The target was a PIN domain-containing protein from Gammaproteobacteria.

Target sequence: MTQAQWVVDASALLAAIHNEPGGTYVQQSIDHCVISAVNWSEVLQKLDKSGVEVNKIDTSLKALGLTVTNFTEEDAHLSASLWATCKVLGLSLADRACLATAIRLRTKVITADHAWKKLEIDIQIHLIR

Starting nanobody, numbered sequentially along its chain: QVQLVETGGGLVQAGGSLRLSCAASGRTFSDLAMAWFRQAPGTEREFVALIMRFGKTKYADSVKGRFVISRDNDKNMAYLQMNSLKSEDTAIYYCGATDRIIFSPRIPPETFAYWGQGTQVTVSS

Predicted structure:
């Protein structure tokens, strides 16, 4: 049987890493979480900026079951197609990479960004807080 | 593998109301996005309204504020409530369904794999 998976953006994963409000949901389900390599780079950049040893976090989260998935050519096409829907909310290319990944995997997305509730997209948006 | 049957069409005077129904069968209804399109003689099929699997809706500008799309997953039904009808609303109305994920603001008919046979709506002056 295939284990259920869902996509997290950088905000949701950082909330789990830093024990922010709502981060427990992601912590308790980390082995179900998939993150795009694009959003993974955002997480790693913020951790490096704050002095965290990035390689230890990378190893630890993957050992707990986090999946990092590549940004594919299909994701590039989906991200481009998402621009019109996302631009009115100011969502970045990285945000569209996250949404593209959720479309490709046909699953929900987990975020801390309340702006995503306004998206006119047929994907389930789960707000951690 | 999905069958769609529209009902509720008919003749109505301008300013009146009509409610269209679309009964779906053959597949889990909650997995489908549902839409209404319409076609007047000599024209292309035109987008009217969409309701996504998780309840978000979109409308053509020409019907915003007058038409309301809804769904009842327990009854496998989609509905189009049409209020303040105008003569230019006269058309055959088609129910469409897709299991594709909707994420673009443009909703061309090619998005939808399944169609009903249509129901005539005629708005008289």
């Amino acid at each position: 049987m295939t284990q259920a998976q869902w996509v997290v953006d950088a905000s949701a994963l950082l909330a789990a890493i830093h024990n922010e409000p709502g981060g427990t949901y992601v912590q308790q389900s980390i082995d179900h979480c998939v993150i795009s390599a694009v959003n993974w780079s955002e997480v790693l950049q913020k951790l490096d900026k704050s002095g965290v040893e990035v390689n230890k976090i990378d190893t630890s989260l993957k050992a707990l079951g986090l999946t990092v998935t590549n940004f594919t050519e299909e994701d590039a096409h989906l991200s481009a197609s998402l621009w019109a829907t996302c631009k009115v909310l100011g969502l970045s290319l990285a945000d569209r990479a996250c949404l593209a990944t959720a479309i490709r995997l046909r699953t929900k997305v987990i975020t801390a960004d309340h702006a995503w509730k306004k998206l006119e997209i047929d994907i389930q948006i789960h707000l951690i807080r | 593998q999905v069958q769609l049957v529209e009902t509720g069409g008919g003749l109505v005077q301008a300013g009146g109301s009509l409610r269209l129904s679309c009964a779906a069968s053959g597949r889990t209804f909650s997995d489908l996005a549902m839409a209404w399109f319409r076609q007047a003689p000599g024209t292309e099929r035109e987008f009217v309204a969409l309701i996504m699997r998780f309840g978000k809706t979109k409308y053509a500008d020409s019907v915003k504020g007058r038409f309301v799309i809804s769904r009842d997953n327990d009854k496998n039904m989609a509905y189009l409530q049409m209020n303040s009808l105008k003569s230019e609303d006269t058309a055959i109305y088609y129910c469409g369904a897709t299991d594709r994920i909707i994420f673009s603001p443009r909703i061309p008919p090619e998005t939808f794999a399944y169609w009903g046979q249509g129901t005539q709506v005629t708005v008289s002056s």

All structures and outcomes below were computed, and none was confirmed by experiment.

## Step 1: R53H and F54R

At first look, R53H with F54R in CDR2 seemed to hurt predicted binding badly. R53 had formed a salt bridge and hydrogen bonds with target D122, while F54 lay against target I123 and Q124. The variant could not be placed reliably, but mostly uncharged histidine would probably forfeit the salt bridge, and arginine would bring charge to a partly nonpolar patch.

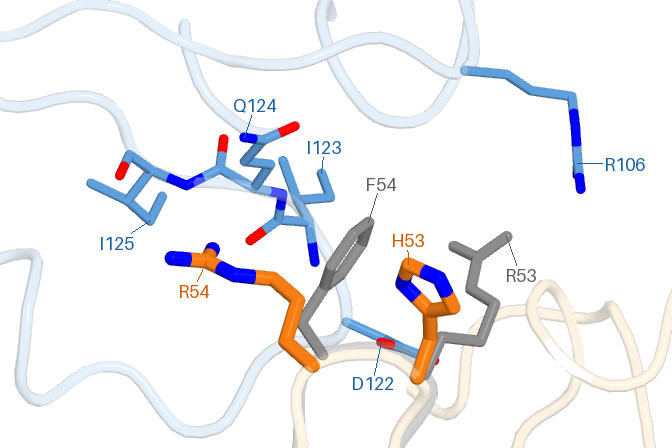
R53H and F54R overlaid on the earlier pose near target R106, D122, I123 and Q124, with old side chains gray, new ones orange and target residues blue. Each close-up shows one of several predicted models, with close polar atoms joined by dashes; a bond that most other predictions lack is treated as absent in the text.

## Step 2: M52R and P105G

Predicted affinity after M52R and P105G stood far below that of the working design, still the starting nanobody. M52 had rested on target E120, I121 and D122, and P105, in CDR3, on target A84. No dependable pose emerged. Arginine may have fitted poorly despite the nearby acids, or glycine may have slackened a loop that proline had stiffened.

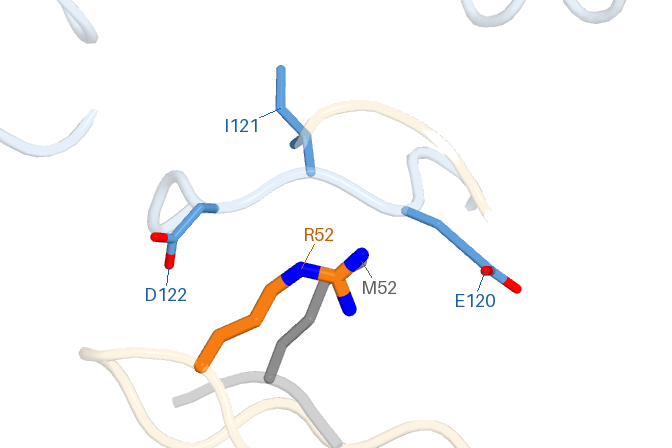
M52R beside target E120, I121 and D122.

## Step 3: I101L

The modeled complex suggested that I101L loosened binding. In CDR3, I101 had nestled against target I103, R106, D122 and I123. Leucine is similarly hydrophobic but branches farther from the backbone, so this site probably depended on shape, although the variant's pose was too uncertain to show how.

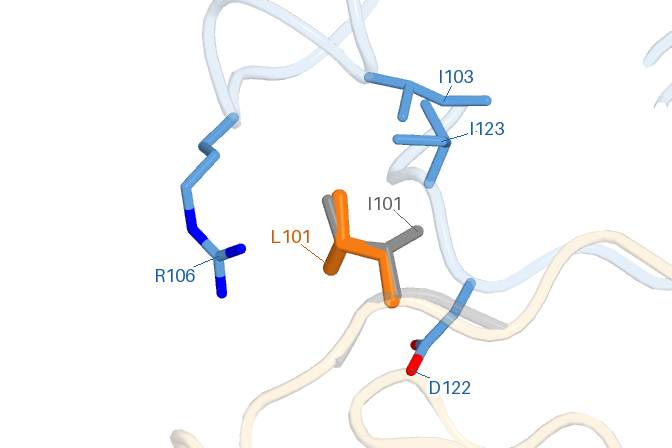
I101L among target I103, R106, D122 and I123.

## Step 4: M52F and S104G

With M52F and S104G, the nanobody was expected to bind much less strongly. Its position on the target was unresolved. A rigid ring may have followed target E120 to D122 less well than flexible methionine. S104 had only grazed target T85, but glycine there could have made CDR3 more mobile.

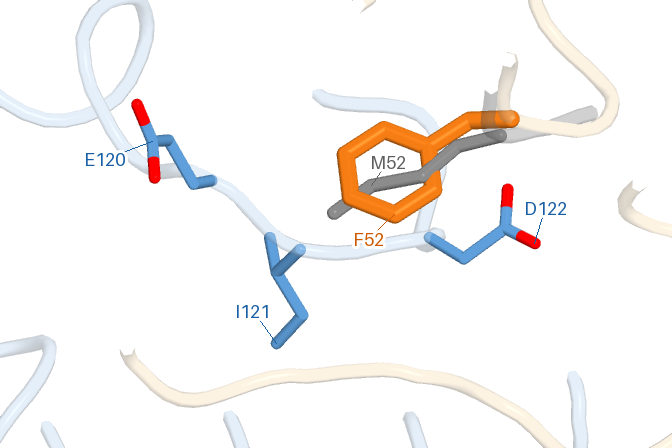
M52F near target E120, I121 and D122.

## Step 5: R53G and F103Y

Pairing R53G with F103Y appeared highly damaging to predicted binding, and gave no trustworthy pose. Glycine removed the side chain that had paired with target D122. Tyrosine added a hydroxyl to a ring that had sat among target L78, S81, L82, I103 and I121. This step alone could not separate the two effects.

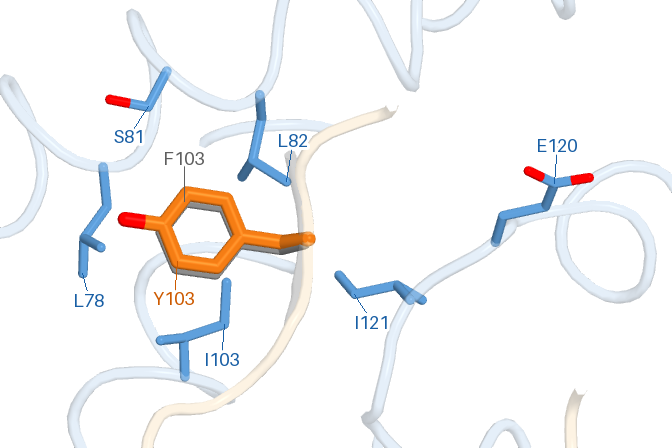
F103Y with target L78, S81, L82, I103 and I121.

## Step 6: M52G and S104G

After M52G and S104G, computed affinity fell far short of the working design's. The pose was again uncertain. Glycine left no side chain to cover target E120 to D122, but since S104G was shared with step 4, neither loss could be assigned to binder position 52 alone.

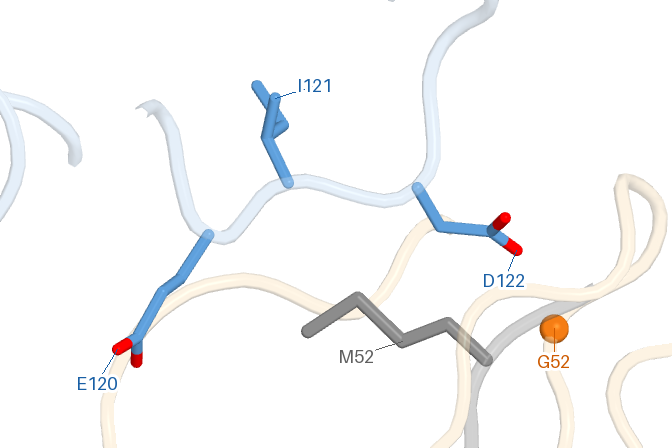
M52G beside target E120, I121 and D122.

## Step 7: I102V

The model suggested that I102V left binding essentially unchanged. Both residues made a backbone-to-backbone hydrogen bond with target D122, which probably explained why a shorter side chain was tolerated. The working design retained I102.

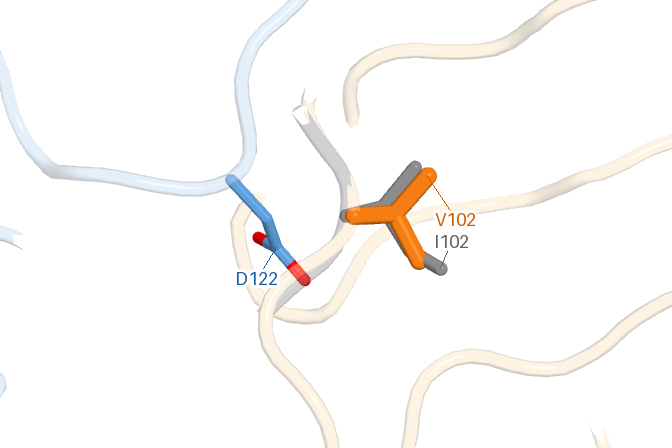
I102V next to target D122.

## Step 8: I101N and F103Q

A nanobody bearing I101N and F103Q was predicted to bind far more weakly. Both original side chains had touched target I103 and neighboring hydrophobic residues. The new contacts could not be established, but polar amides are costly to bury and would plausibly cover that surface poorly.

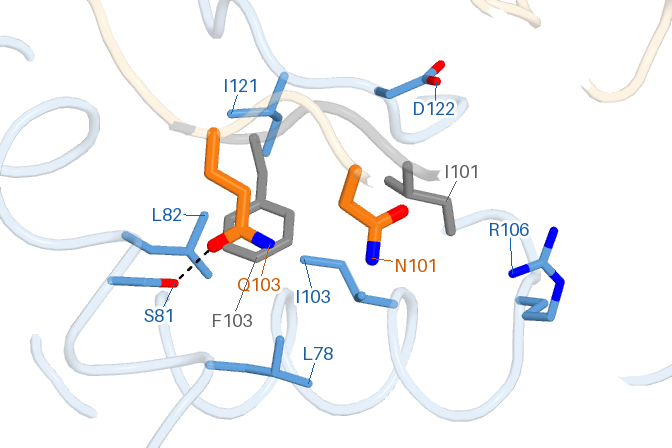
I101N and F103Q among target L78, L82, I103, R106, I121 and D122.

## Step 9: I101R

On its own, I101R seemed to impair predicted binding severely, leaving no credible pose. In place of a compact contact with target I103 and I123, it would put a long, positive side chain near target R106. Together with steps 3 and 8, this pointed to a need for both nonpolar character and isoleucine's shape.

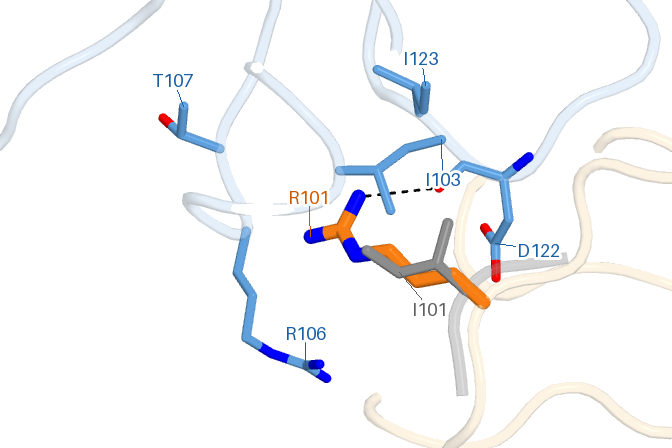
I101R near target I103, R106, D122 and I123.

## Step 10: D99T and F103Y

Predicted affinity with D99T and F103Y rose above that of the working design, and both changes were carried forward. T99 kept the backbone hydrogen bond to target R106. Y103 kept phenylalanine's packing partners and its backbone bond to target T85. These unchanged contacts did not explain the gain or reveal which change produced it. Tyrosine's acceptance here did make R53G the likelier cause of the loss in step 5.

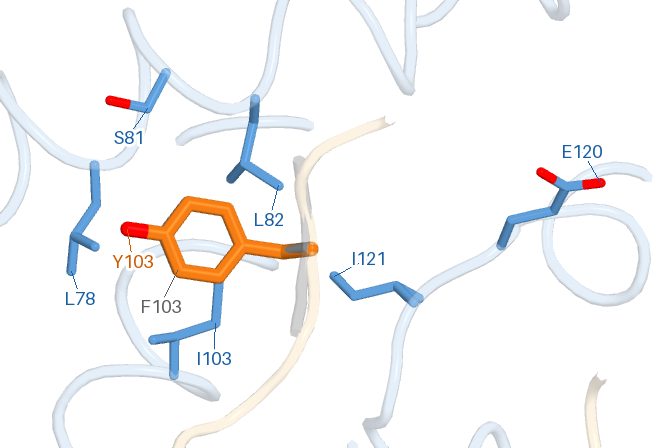
F103Y surrounded by target L78, S81, L82, I103 and I121.

## Step 11: F54N

Modeling indicated that F54N weakened binding. Asparagine formed hydrogen bonds to the backbone of target I121 and I123, but gave up phenylalanine's packing on target D122, I123 and Q124 and its backbone bond to D122. Binder R53 also lost a bond to the D122 backbone. The new polar contacts apparently did not repay these losses.

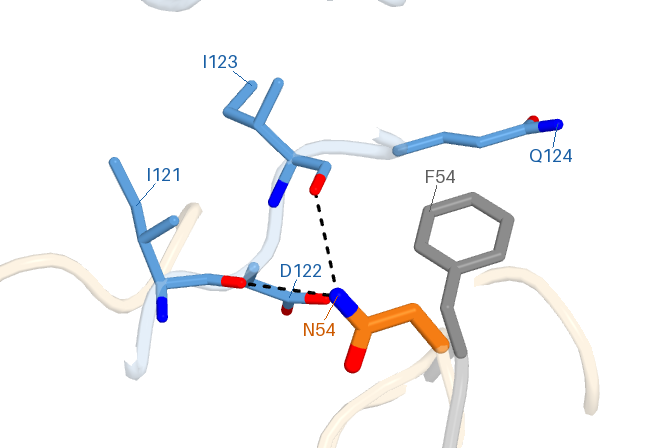
F54N alongside target I121, D122, I123 and Q124.

## Step 12: S104T

With S104T, the nanobody was expected to bind more strongly, and the change joined the working design. Serine had brushed target T85, while threonine lightly touched both S81 and T85. Such faint contacts explained little, though the branched side chain may have steadied CDR3.

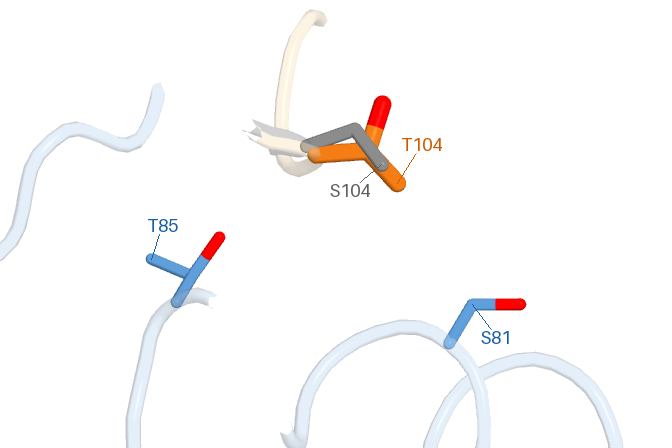
S104T near target S81 and T85.

## Step 13: F54I and I102V

Together, F54I and I102V appeared to help predicted binding, and both were kept. I54 no longer reached target Q124 but preserved the packing on D122 and I123 and the backbone bond to D122. V102 also held its bond to D122, while binder K56 exchanged a hydrogen bond to the backbone of target K117 for one to I121. The neutral result for I102V in step 7 hinted that F54I mattered more, although that test had used an earlier design.

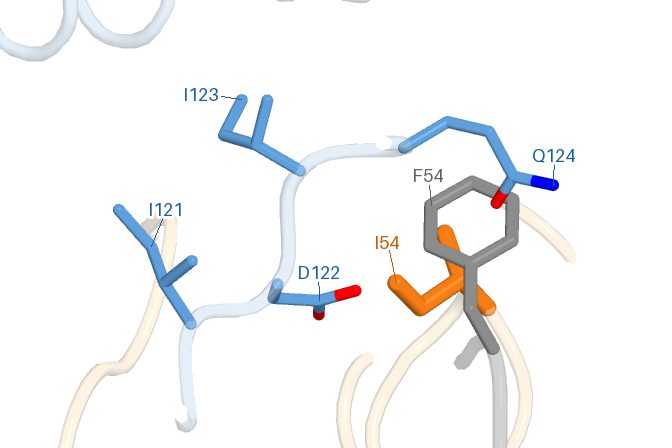
F54I against target I121, D122, I123 and Q124.

## Step 14: R53V and T104A

Computed affinity after R53V and T104A lay far below that of the working design. V53 still touched target D122 but lost the salt bridge and the bond to its backbone, and relief from the like charge of target R106 apparently did not compensate. In the working design, T104 had by now acquired a backbone bond to target T85, along with packing and hydrogen bonds to E120, whereas A104 merely skimmed T85. Binder K56 also lost its bond to target I121.

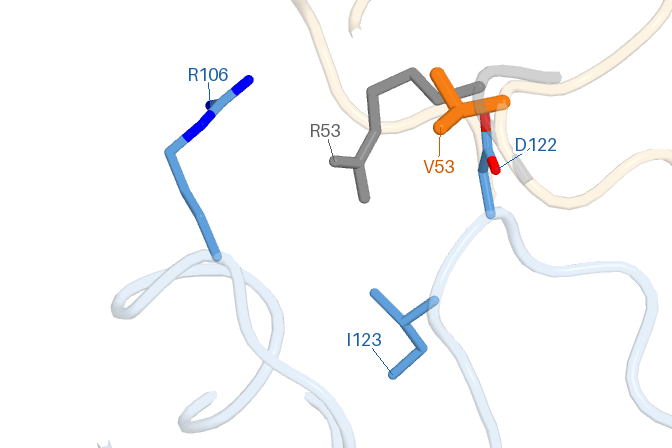
R53V near target R106, D122 and I123.

## Step 15: I54K and T99E

The prediction for I54K with T99E was much looser binding, with no reliable pose. Lysine put a charge where I54 had covered target D122 and I123, echoing the other polar replacements at that position. Glutamate might have been expected to attract target R106, which T99 had bonded through its backbone, but any such benefit did not rescue the pair.

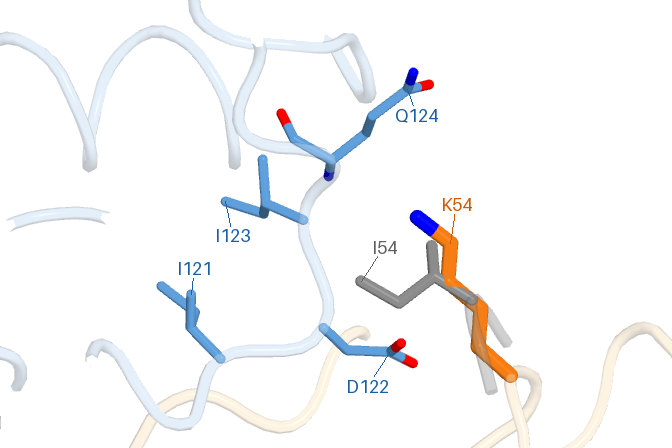
I54K beside target I121, D122, I123 and Q124.

## Step 16: M52G and T104G

Given M52G and T104G, the nanobody was predicted to bind much less tightly. G52 scarcely reached target D122, where methionine had covered both I121 and D122. G104 kept the backbone bond to target T85 but lost its hold on E120, and binder K56 lost its bond to target L119. Both changes thinned the interface, so either could have contributed.

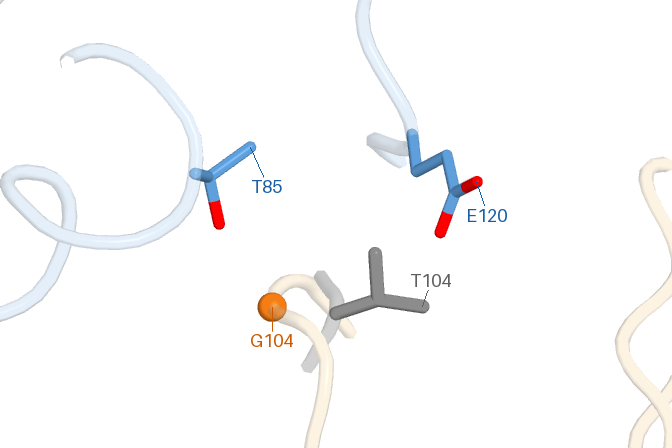
T104G with target T85 and E120.

## Step 17: E110S

E110S appeared neutral for predicted binding. Neither glutamate nor serine at this CDR3 position made lasting contact with the target, which probably explained why losing the charge mattered so little. The working design retained E110.

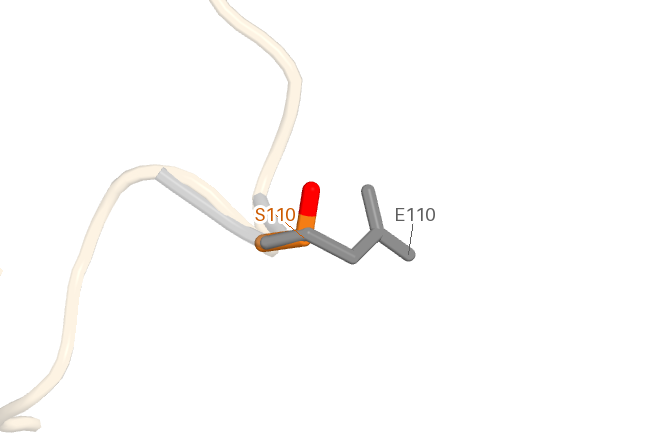
E110S, with no target residue close enough to be drawn.

## Step 18: R53L and P105I

With R53L and P105I, modeled affinity ended far below that of the working design. Like valine before it, L53 touched target D122 without forming the salt bridge, and binder K56 again lost its bond to target I121. I105 extended proline's contact with target A84 to include T85, but the extra packing apparently could not offset the losses.

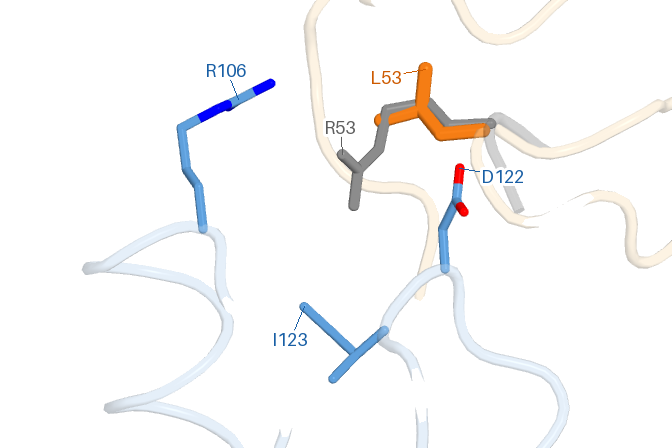
R53L beside target R106, D122 and I123.

## The resulting design

The best design came from step 13 and differed from the start by F54I, D99T, I102V, F103Y and S104T. Its predicted binding was far better than the starting nanobody's, and its interface was modeled with confidence.

Final sequence: QVQLVETGGGLVQAGGSLRLSCAASGRTFSDLAMAWFRQAPGTEREFVALIMRIGKTKYADSVKGRFVISRDNDKNMAYLQMNSLKSEDTAIYYCGATTRIVYTPRIPPETFAYWGQGTQVTVSS

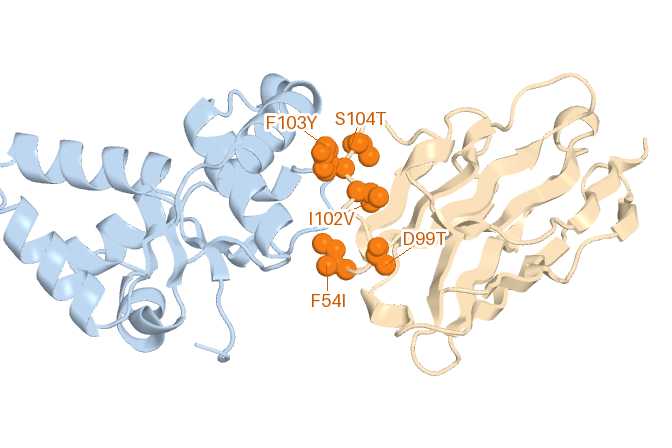
The final complex, with the target pale blue, the binder pale orange and the side chains that differ from the start shown as orange spheres.

The predictions favored a binder that gripped the target's E120 to I123 loop with both CDR2 and CDR3. Target D122 was central, forming a salt bridge with binder R53 and hydrogen bonds with the backbones of R53, I54 and V102. Binder K58 and T104 engaged target E120, K56 bonded to the backbone of target L119 and I121, and M52 covered target I121 and D122.

Nonpolar side chains completed this grip. The predictions favored isoleucine specifically at binder position 101, against target I103 and I123, and a hydrophobic residue at 54. They favored an aromatic ring at 103, where the final Y103 packed against target L82, I103 and I121 and hydrogen-bonded to S81. Threonine was preferred to serine at 104, T99 held target R106 through its backbone, and positions 102 and 110 tolerated the substitutions tried.

The predictions argued against polar or charged residues at binder positions 54 and 101, and even leucine at 101. They also discouraged replacing M52, R53 or P105, or shrinking residue 104 to glycine or alanine, although those warnings rested on paired changes whose separate effects remained unknown.